# Antibody variants against an AsmA family protein

The target is an AsmA family protein from Alphaproteobacteria.

Target sequence: MSRAAQSSAPRPLGPPAARFRTQIDAAIVDGVNISDMTLRLTLTDLTKLKRDATVPLADISFTGGVMRYLGVKVEQGGVTESVLDRGAA

Starting antibody Fv, with VH and VL each numbered sequentially: VH: EVQLVQSGAEVKKPGSSVKVSCKASGYTSTDYEIHWVRQAPGQGLEWIGEIHPELVEIKYNQKFKDRATLTVDKSTSTAYMELSSLRSEDTAVYYCARDDDGLPGQVLAVWGQGTLVTVSS VL: DIQMTQSPSSVSASVGDRVTITCKASQSIGSRLAWYQQKPGKSPKLLIYKASTLQSGVPSRFSDSGSGTDFTLTISSLQPEDFATYFCQQFYSDPLTFGGGTKVEIK

Here is the predicted structure of the unmutated complex.
Amino acid sequence: MSRAAQSSAPRPLGPPAARFRTQIDAAIVDGVNISDMTLRLTLTDLTKLKRDATVPLADISFTGGVMRYLGVKVEQGGVTESVLDRGAA
Amino acid sequence: EVQLVQSGAEVKKPGSSVKVSCKASGYTSTDYEIHWVRQAPGQGLEWIGEIHPELVEIKYNQKFKDRATLTVDKSTSTAYMELSSLRSEDTAVYYCARDDDGLPGQVLAVWGQGTLVTVSS
Amino acid sequence: DIQMTQSPSSVSASVGDRVTITCKASQSIGSRLAWYQQKPGKSPKLLIYKASTLQSGVPSRFSDSGSGTDFTLTISSLQPEDFATYFCQQFYSDPLTFGGGTKVEIK
């Protein structure tokens, strides 16, 4: 096993709203449909996104019990780090 | 369906403390906050603070930060609010409340039935 | 702290009346405002958040409007079960703050 035991502590990431707006915008430029994308968020990032008062409520929806950010479905869990899943090829 | 069931009414003397419990029944979730709000007789609503059980984050209204203590026992799905150094103006109904999965954070969708705390000599 | 000023403090109305309640924030809160109904001896009940997003089971005669600092709750045709006290709440920043309430009474 080659993992170094003294890896640096995780650095704070910026607000998830800003981080994932950038990634979603890039995916759209690359031609990925919003309906194919899924934001898979840690509990920390999900909580921060739900509370972020700088995000207009128009950019977040909860229709049908499904949270979406910029139209992208948001799911909690199954990840050690939050990621934008651009969908299956 | 999630319900919040609070402990019964209490009568307290000035200078004492009270600890109100709020038990979640039904489905338990870790992605929401428990809030505490009080209402003096004939008055409006006043936010005391919030606790996020899984993130271990607690925020207090500055008015209460020196006297209020919010805790959670995740094994029993029970939140607690303790208020110390009670005075007559602390007489109020104390509510616990939380958000719901289909709503923004800090929108209080589910409320407990309230706990009357009366402070008198 | 964001002060929420609610008016009127009470209104006397009859069944079938249109009732309008206003709520003003001391600073912009975007659209991060919720409305609650409270009947005597009961806990508050969430009605609406974010401009006409009705909670499940809330009648369509309830609506809200506004953004920034000025908000309204409208009951288009008052029913007997609507006599209650109504509160606004901002969820823009801590501490969460509520309006002083509007009691809707039978005329």
């Amino acid at each position: 096993m080659s993992r170094a035991a003294q890896s640096s502590a995780p650095r704070p990431l910026g607000p998830p709203a800003a981080r994932f707006r950038t990634q979603i915008d890039a995916a759209i430029v690359d031609g990925v449909n919003i309906s194919d994308m899924t934001l898979r968020l840690t509990l920390t990032d999900l909580t921060k996104l739900k509370r972020d008062a700088t995000v207009p409520l128009a950019d977040i929806s909860f229709t049908g019990g499904v949270m979406r950010y910029l139209g992208v479905k948001v799911e909690q869990g199954g990840v050690t780090e939050s990621v934008l899943d651009r969908g299956a090829a | 369906e999630v319900q919040l069931v609070q402990s019964g009414a209490e009568v307290k003397k000035p200078g004492s403390s009270v600890k109100v419990s709020c038990k979640a029944s039904g489905y338990t979730s870790t992605d929401y906050e428990i809030h505490w709000v009080r209402q003096a007789p004939g008055q409006g609503l006043e936010w005391i603070g919030e606790i996020h059980p899984e993130l271990v984050e607690i925020k207090y209204n500055q008015k209460f930060k020196d006297r209020a203590t919010l805790t959670v026992d995740k094994s029993t799905s029970t939140a607690y609010m303790e208020l110390s150094s009670l005075r007559s103006e602390d007489t109020a109904v104390y509510y616990c409340a939380r958000d719901d999965d289909g709503l923004p954070g800090q929108v209080l969708a589910v409320w407990g039935q309230g706990t009357l705390v009366t402070v008198s000599s | 702290d964001i002060q929420m000023t609610q008016s009127p403090s009470s209104v006397s109305a009859s069944v079938g009346d249109r009732v309008t309640i206003t709520c003003k924030a001391s600073q912009s809160i975007g659209s991060r405002l919720a409305w609650y109904q409270q009947k005597p001896g009961k806990s508050p009940k969430l009605l609406i958040y974010k401009a006409s997003t009705l909670q499940s089971g809330v009648p369509s005669r309830f609506s809200d409007s506004g953004s920034g600092t000025d908000f309204t709750l409208t009951i288009s045709s008052l029913q007997p079960e609507d006599f209650a006290t109504y509160f606004c709440q901002q969820f823009y920043s801590d501490p969460l703050t509520f309006g002083g309430g509007t009691k809707v009474e039978i005329k």

All structures and binding effects here are predictions, and experiments might show otherwise.

## Design 1

Is the VL Arg32→Tyr variant worse at binding than the starting antibody, our first template? Yes, it is predicted to be far worse.

In CDR-L1, Arg32 hydrogen-bonds to the backbone of target Asp52 and Val55 and lies against Ala53 and Leu57. The variant has no reliable bound structure, probably because tyrosine cannot reproduce arginine's spread of hydrogen-bond donors.

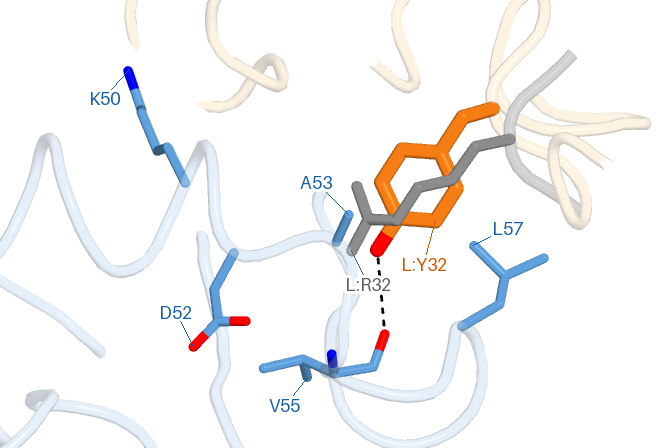
VL Arg32→Tyr, with the old side chain gray, the new one orange, and target Lys50, Asp52, Ala53, Val55 and Leu57 blue. In every panel, a dashed line is a polar contact in that particular model; the discussion ignores those that don't recur across predictions.

## Design 2

Is VH Lys59→Asp/VH Asp101→Leu/VL Phe91→Val worth making? Probably not; binding is predicted to fall steeply.

VH Lys59 sits near the like-charged target Arg51, so an acid looks sensible. But VL Phe91 covers target Leu57 with a ring that valine lacks, and VH Asp101 grazes target Lys50 and Phe62. With the new placement uncertain, we cannot apportion blame.

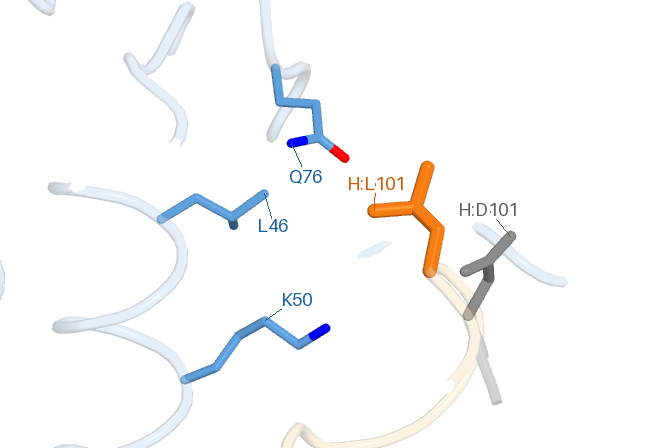
VH Asp101→Leu with target Leu46, Lys50 and Gln76.

## Design 3

What is the expected effect of VH Leu55→Glu/VH Asp99→Trp? It is expected to diminish binding greatly.

Leu55 in CDR-H2 rests on target Leu43, Thr44 and Thr47, while Asp99 in CDR-H3 forms a salt bridge with target Lys50. No convincing complex emerges. Charging a nonpolar contact could be responsible, as could replacing an ion pair with a bulky ring.

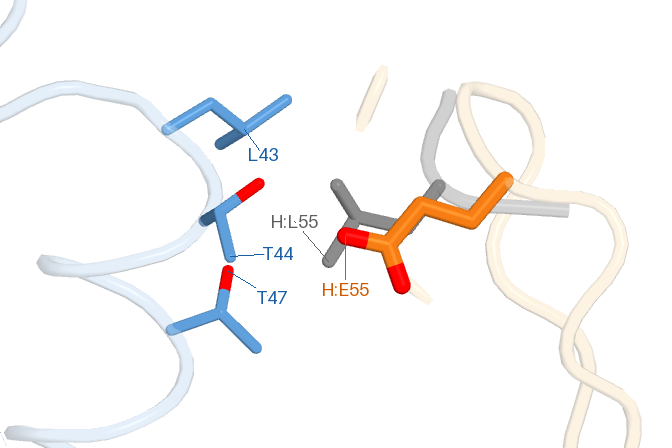
VH Leu55→Glu, overlaid on the template's pose, with target Leu43, Thr44 and Thr47.

## Design 4

Would VH Asp31→Thr compromise the antibody's hold? Unlikely; the predicted hold stays about the same.

Either residue at this CDR-H1 position leans on target Leu43, suggesting that this contact needs no charge. A backbone hydrogen bond appears between VH Gly105 and target Lys50 without evident benefit, and the template keeps aspartate.

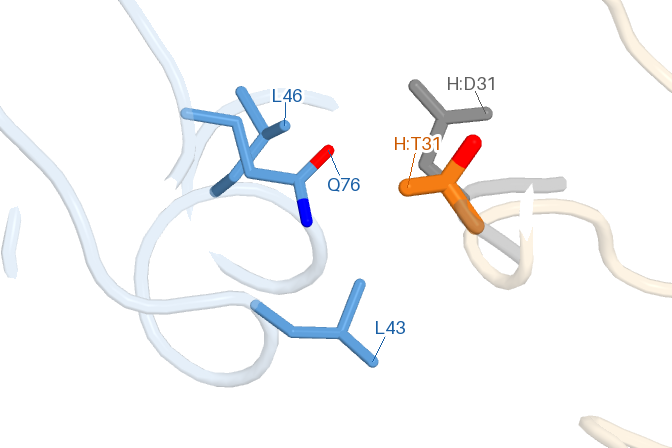
VH Asp31→Thr with target Leu43, Leu46 and Gln76.

## Design 5

Does VH Glu33→Ile/VH Gly102→Gln/VH Pro104→Glu bind worse than the template? Yes, far worse in the prediction.

Glu33 in CDR-H1 pairs with target Arg51. In CDR-H3, Pro104 sits against target Phe62, which Gly102 only brushes. The variant cannot be placed with confidence. Losing the salt bridge or putting an acid beside an aromatic ring might each contribute.

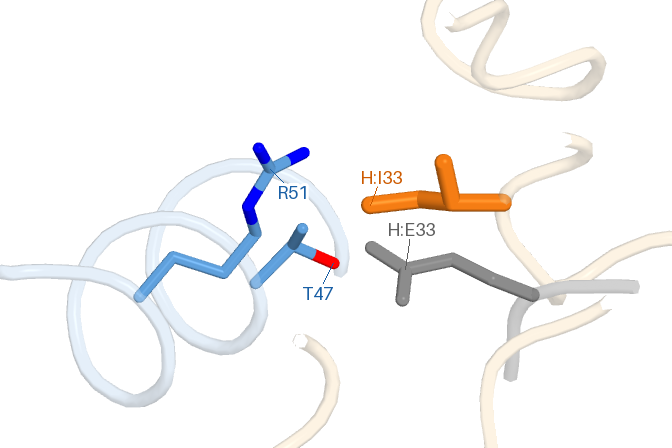
VH Glu33→Ile with target Thr47 and Arg51.

## Design 6

Would VH Glu33→Gln/VH Leu55→Trp/VH Lys59→Tyr be worthwhile? Probably not; a large drop in binding is predicted.

Tyrosine removes a positive charge near target Arg51, but glutamine removes a negative one, and tryptophan may crowd the target helix where leucine fits. Without a dependable bound structure, these remain possibilities.

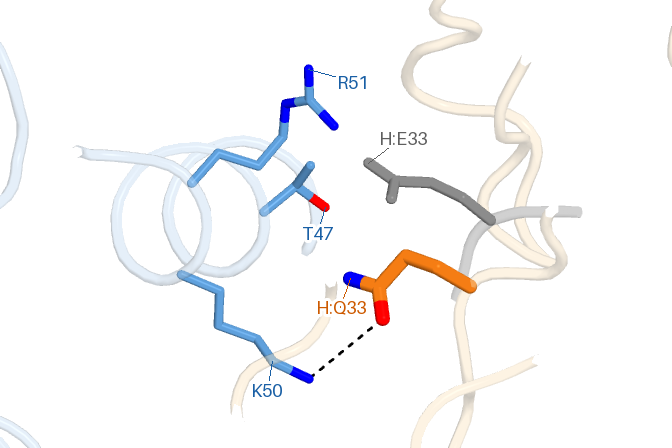
VH Glu33→Gln with target Thr47, Lys50 and Arg51.

## Design 7

What should we expect from VH Leu103→Glu/VL Tyr49→Val? Essentially no effect on predicted binding.

Leu103 in CDR-H3 only skims target Lys50 and Phe62, as does glutamate. Framework Tyr49 has a faint contact with target Phe62 that valine loses, and VL Lys50 drops its hydrogen bond to the target Leu57 backbone. Both changed side chains seem peripheral, and the template stands.

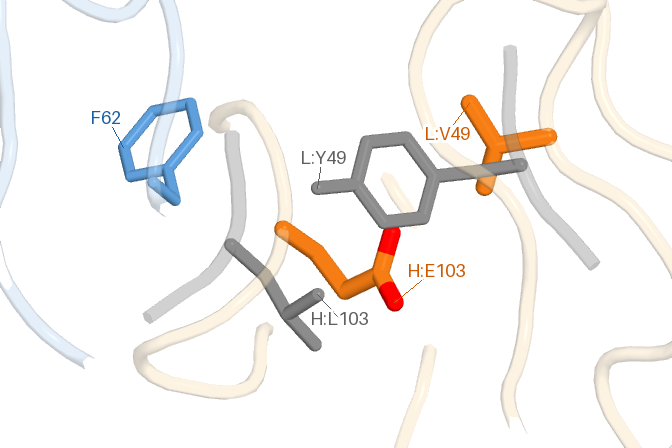
VH Leu103→Glu/VL Tyr49→Val with target Phe62.

## Design 8

Would VH Glu33→Gln alone loosen the hold? Yes, the modelled hold weakens.

Glutamate both lies against target Arg51 and pairs with its charge. Glutamine, which yields no trustworthy placement, has nearly the same shape, so it probably gives up the attraction while offering nothing in exchange.

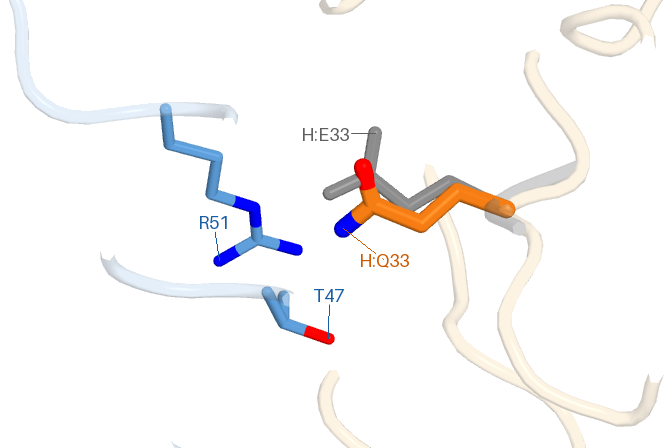
VH Glu33→Gln, overlaid on the template's pose, with target Thr47 and Arg51.

## Design 9

Is VH Gly102→Asp/VL Gly30→Asn worse at binding than the template? No, it is predicted to be better, and it becomes the new template.

Gly30 in CDR-L1 has no lasting contact, whereas asparagine hydrogen-bonds to the backbone of target Ala53. VH position 102 still only grazes target Phe62, and VL Phe91 leaves target Leu57. The new bond is a plausible explanation, though neither change is tested alone.

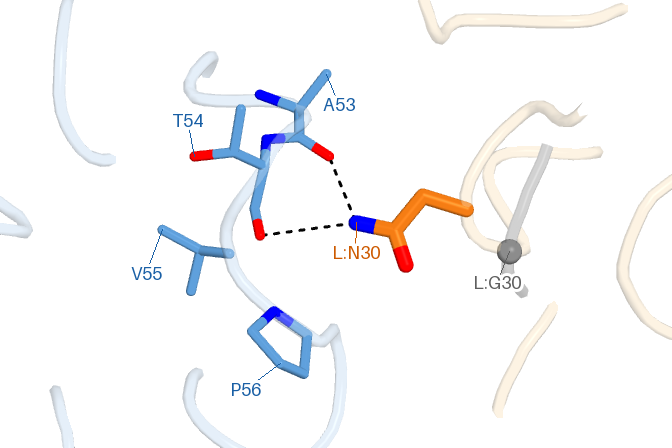
VL Gly30→Asn with target Ala53, Thr54, Val55 and Pro56.

## Design 10

Is there a case for VH Asp31→Leu/VH Gly105→Trp/VL Arg32→Ile? Probably not; predicted binding falls sharply.

In this template, VH Asp31 hydrogen-bonds to target Thr47 and pairs with Lys50, whose backbone also bonds to that of VH Gly105. Leucine cannot make those polar contacts, tryptophan may obstruct the close backbone approach, and isoleucine lacks the donors of VL Arg32. Any of these could explain why no credible complex forms.

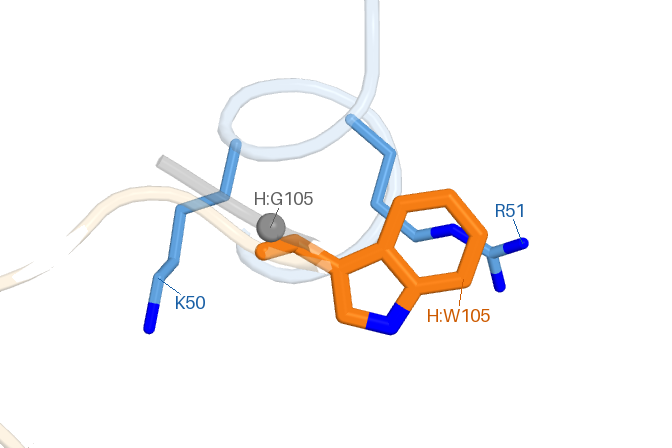
VH Gly105→Trp, overlaid on the template's pose, with target Lys50 and Arg51.

## Design 11

In brief, what does VH Pro53→Met/VH Asp102→Gly do? It is expected to diminish binding.

VH position 53 makes no steady contact either way, and position 102 stays at the edge of target Phe62. Elsewhere, VH Asp31 loses target Leu46 and its salt bridge to Lys50, and VH Leu55 loses target Thr44. The effect may be indirect, since removing proline or adding glycine can loosen a loop.

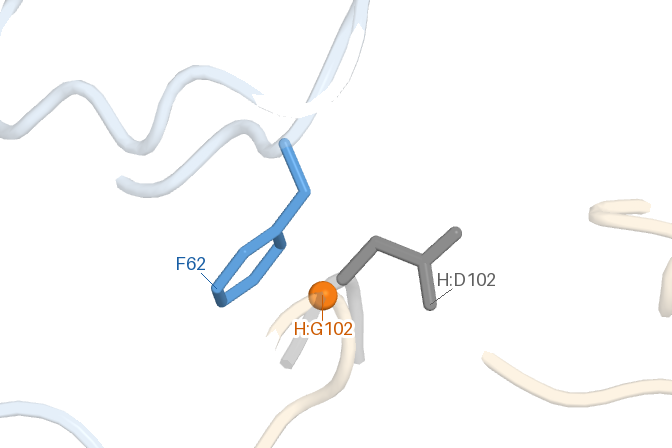
VH Asp102→Gly with target Phe62.

## Design 12

Would VH Glu33→Phe compromise the hold? Unlikely; the hold is predicted to tighten, and the change joins the template.

The salt bridge to target Arg51 goes, but the ring lies against both Arg51 and Thr47. Aromatic faces suit arginine's flat, charged end, which may supply the compensation that glutamine lacks. The gain comes even though VH His52 loses a hydrogen bond to target Thr47 and VH Leu55 leaves target Thr44.

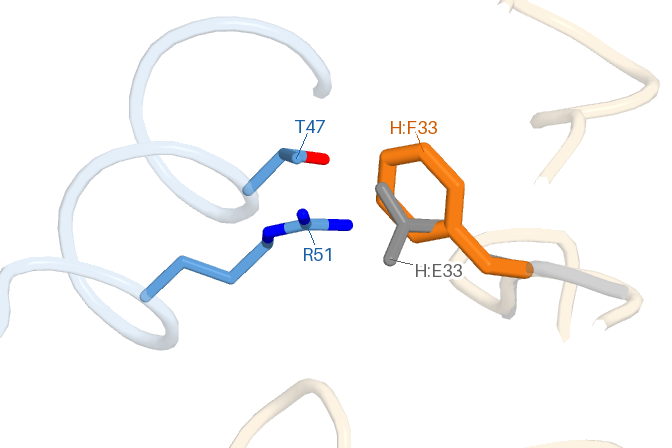
VH Glu33→Phe with target Thr47 and Arg51.

## Design 13

Is VH Thr30→Ile/VH Pro104→Tyr a poorer binder than the template? No, it is computed to be about equivalent, and neither change is kept.

Isoleucine trades a hydrogen bond to target Gln76 for contact with Leu43. Tyrosine retains target Phe62 and also reaches Leu57 and Ile60. Hydrogen bonds are both gained and lost nearby, so the effects may cancel.

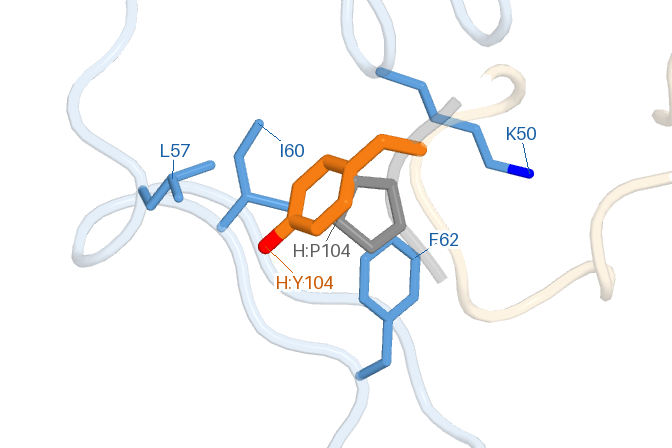
VH Pro104→Tyr with target Lys50, Leu57, Ile60 and Phe62.

## Design 14

Is VL Arg32→Tyr worth making on the present template? Probably not; a steep loss of binding is predicted.

Arginine now bonds to the backbone of target Ala53 as well as Asp52 and Val55. Tyrosine again leaves the complex uncertain, suggesting that the changes adopted so far cannot cover for this anchor.

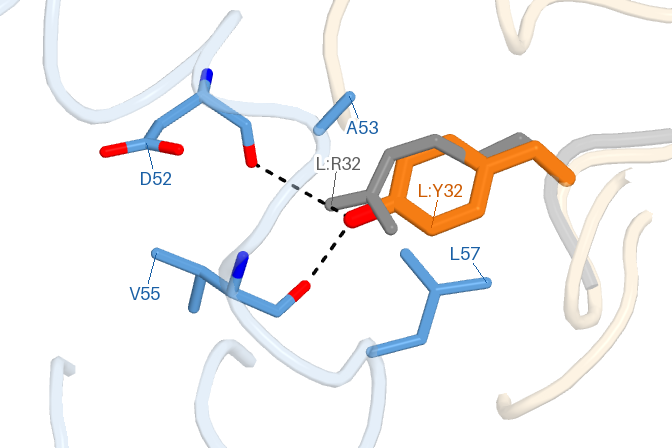
VL Arg32→Tyr with target Asp52, Ala53, Val55 and Leu57.

## Design 15

What effect do you expect from VH Phe33→Tyr/VH Pro104→Ile/VL Ser31→Asp? It is predicted to enhance binding, and all three changes enter the template.

Tyrosine preserves the contacts with target Thr47 and Arg51. Isoleucine exchanges target Phe62 for Lys50, Leu57 and Ile60, while the backbones of VH Asp101 and Leu103 gain hydrogen bonds to target Lys50. Where serine hardly reaches target Leu57, aspartate rests against it and bonds to its backbone. Together these apparently outweigh bonds lost to target Gln76 and Ala53, but no single change can take the credit.

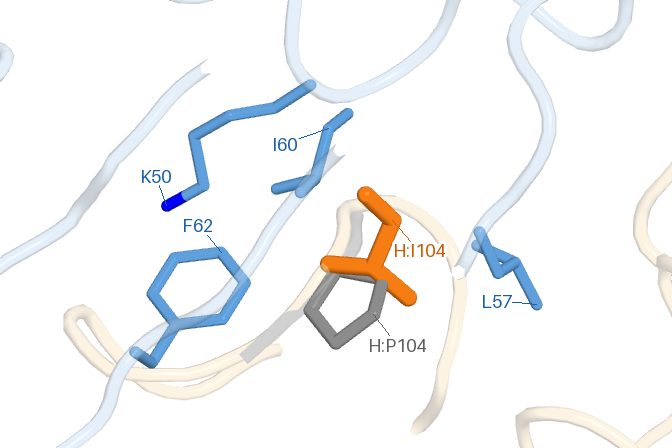
VH Pro104→Ile with target Lys50, Leu57, Ile60 and Phe62.

## Design 16

Would VH Leu103→Trp/VH Ile104→Trp weaken the hold? Yes, the prediction is much weaker binding.

VH Trp104 meets the same target residues as isoleucine. However, the backbone bonds from VH positions 101 and 103 to target Lys50 disappear, as does the bond from VL Asn30 to target Ala53. The large rings may push the loop out of position.

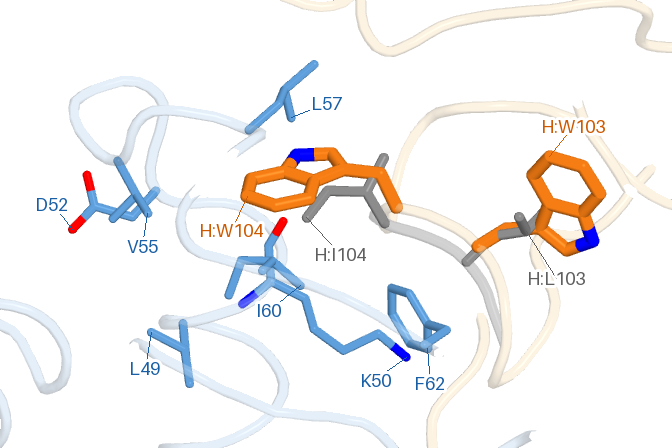
VH Leu103→Trp/VH Ile104→Trp with target residues including Lys50, Leu57, Ile60 and Phe62.

## What does this target want?

Design 15 is the best overall, with far better predicted binding than the start and an interface modelled with moderate confidence. It carries VH Glu33→Tyr/VH Gly102→Asp/VH Pro104→Ile/VL Gly30→Asn/VL Ser31→Asp.

Its sequence: VH: EVQLVQSGAEVKKPGSSVKVSCKASGYTSTDYYIHWVRQAPGQGLEWIGEIHPELVEIKYNQKFKDRATLTVDKSTSTAYMELSSLRSEDTAVYYCARDDDDLIGQVLAVWGQGTLVTVSS VL: DIQMTQSPSSVSASVGDRVTITCKASQSINDRLAWYQQKPGKSPKLLIYKASTLQSGVPSRFSDSGSGTDFTLTISSLQPEDFATYFCQQFYSDPLTFGGGTKVEIK

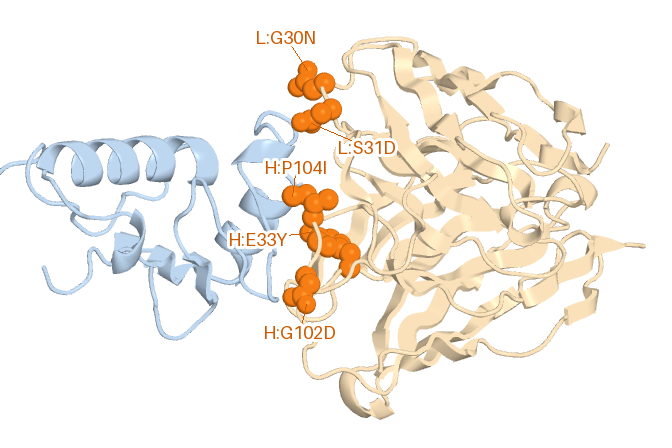
The final complex, with the target pale blue, the antibody pale orange and side chains that differ from the start as orange spheres.

The predictions favor polar CDR-L1 side chains along the target backbone from Asp52 to Leu57. VL Arg32 has the clearest support, while VL Asn30 and Asp31 appear only in combinations.

At target Thr47 and Arg51, they favor an aromatic ring at VH position 33 over glutamate, and glutamate over glutamine. VH Glu50 still supplies a salt bridge to target Arg51, and nonpolar VH Leu55 covers target Leu43. In CDR-H3, the favored arrangement sets a medium-sized hydrophobic residue, VH Ile104, against target Leu57 and Ile60, with the surrounding backbone bonding to target Lys50.

The predictions argue against replacing VL Arg32 or putting tryptophan at both VH 103 and 104. They also caution against disturbing VH Leu55, Asp99 or Gly105, although that evidence comes only from grouped changes.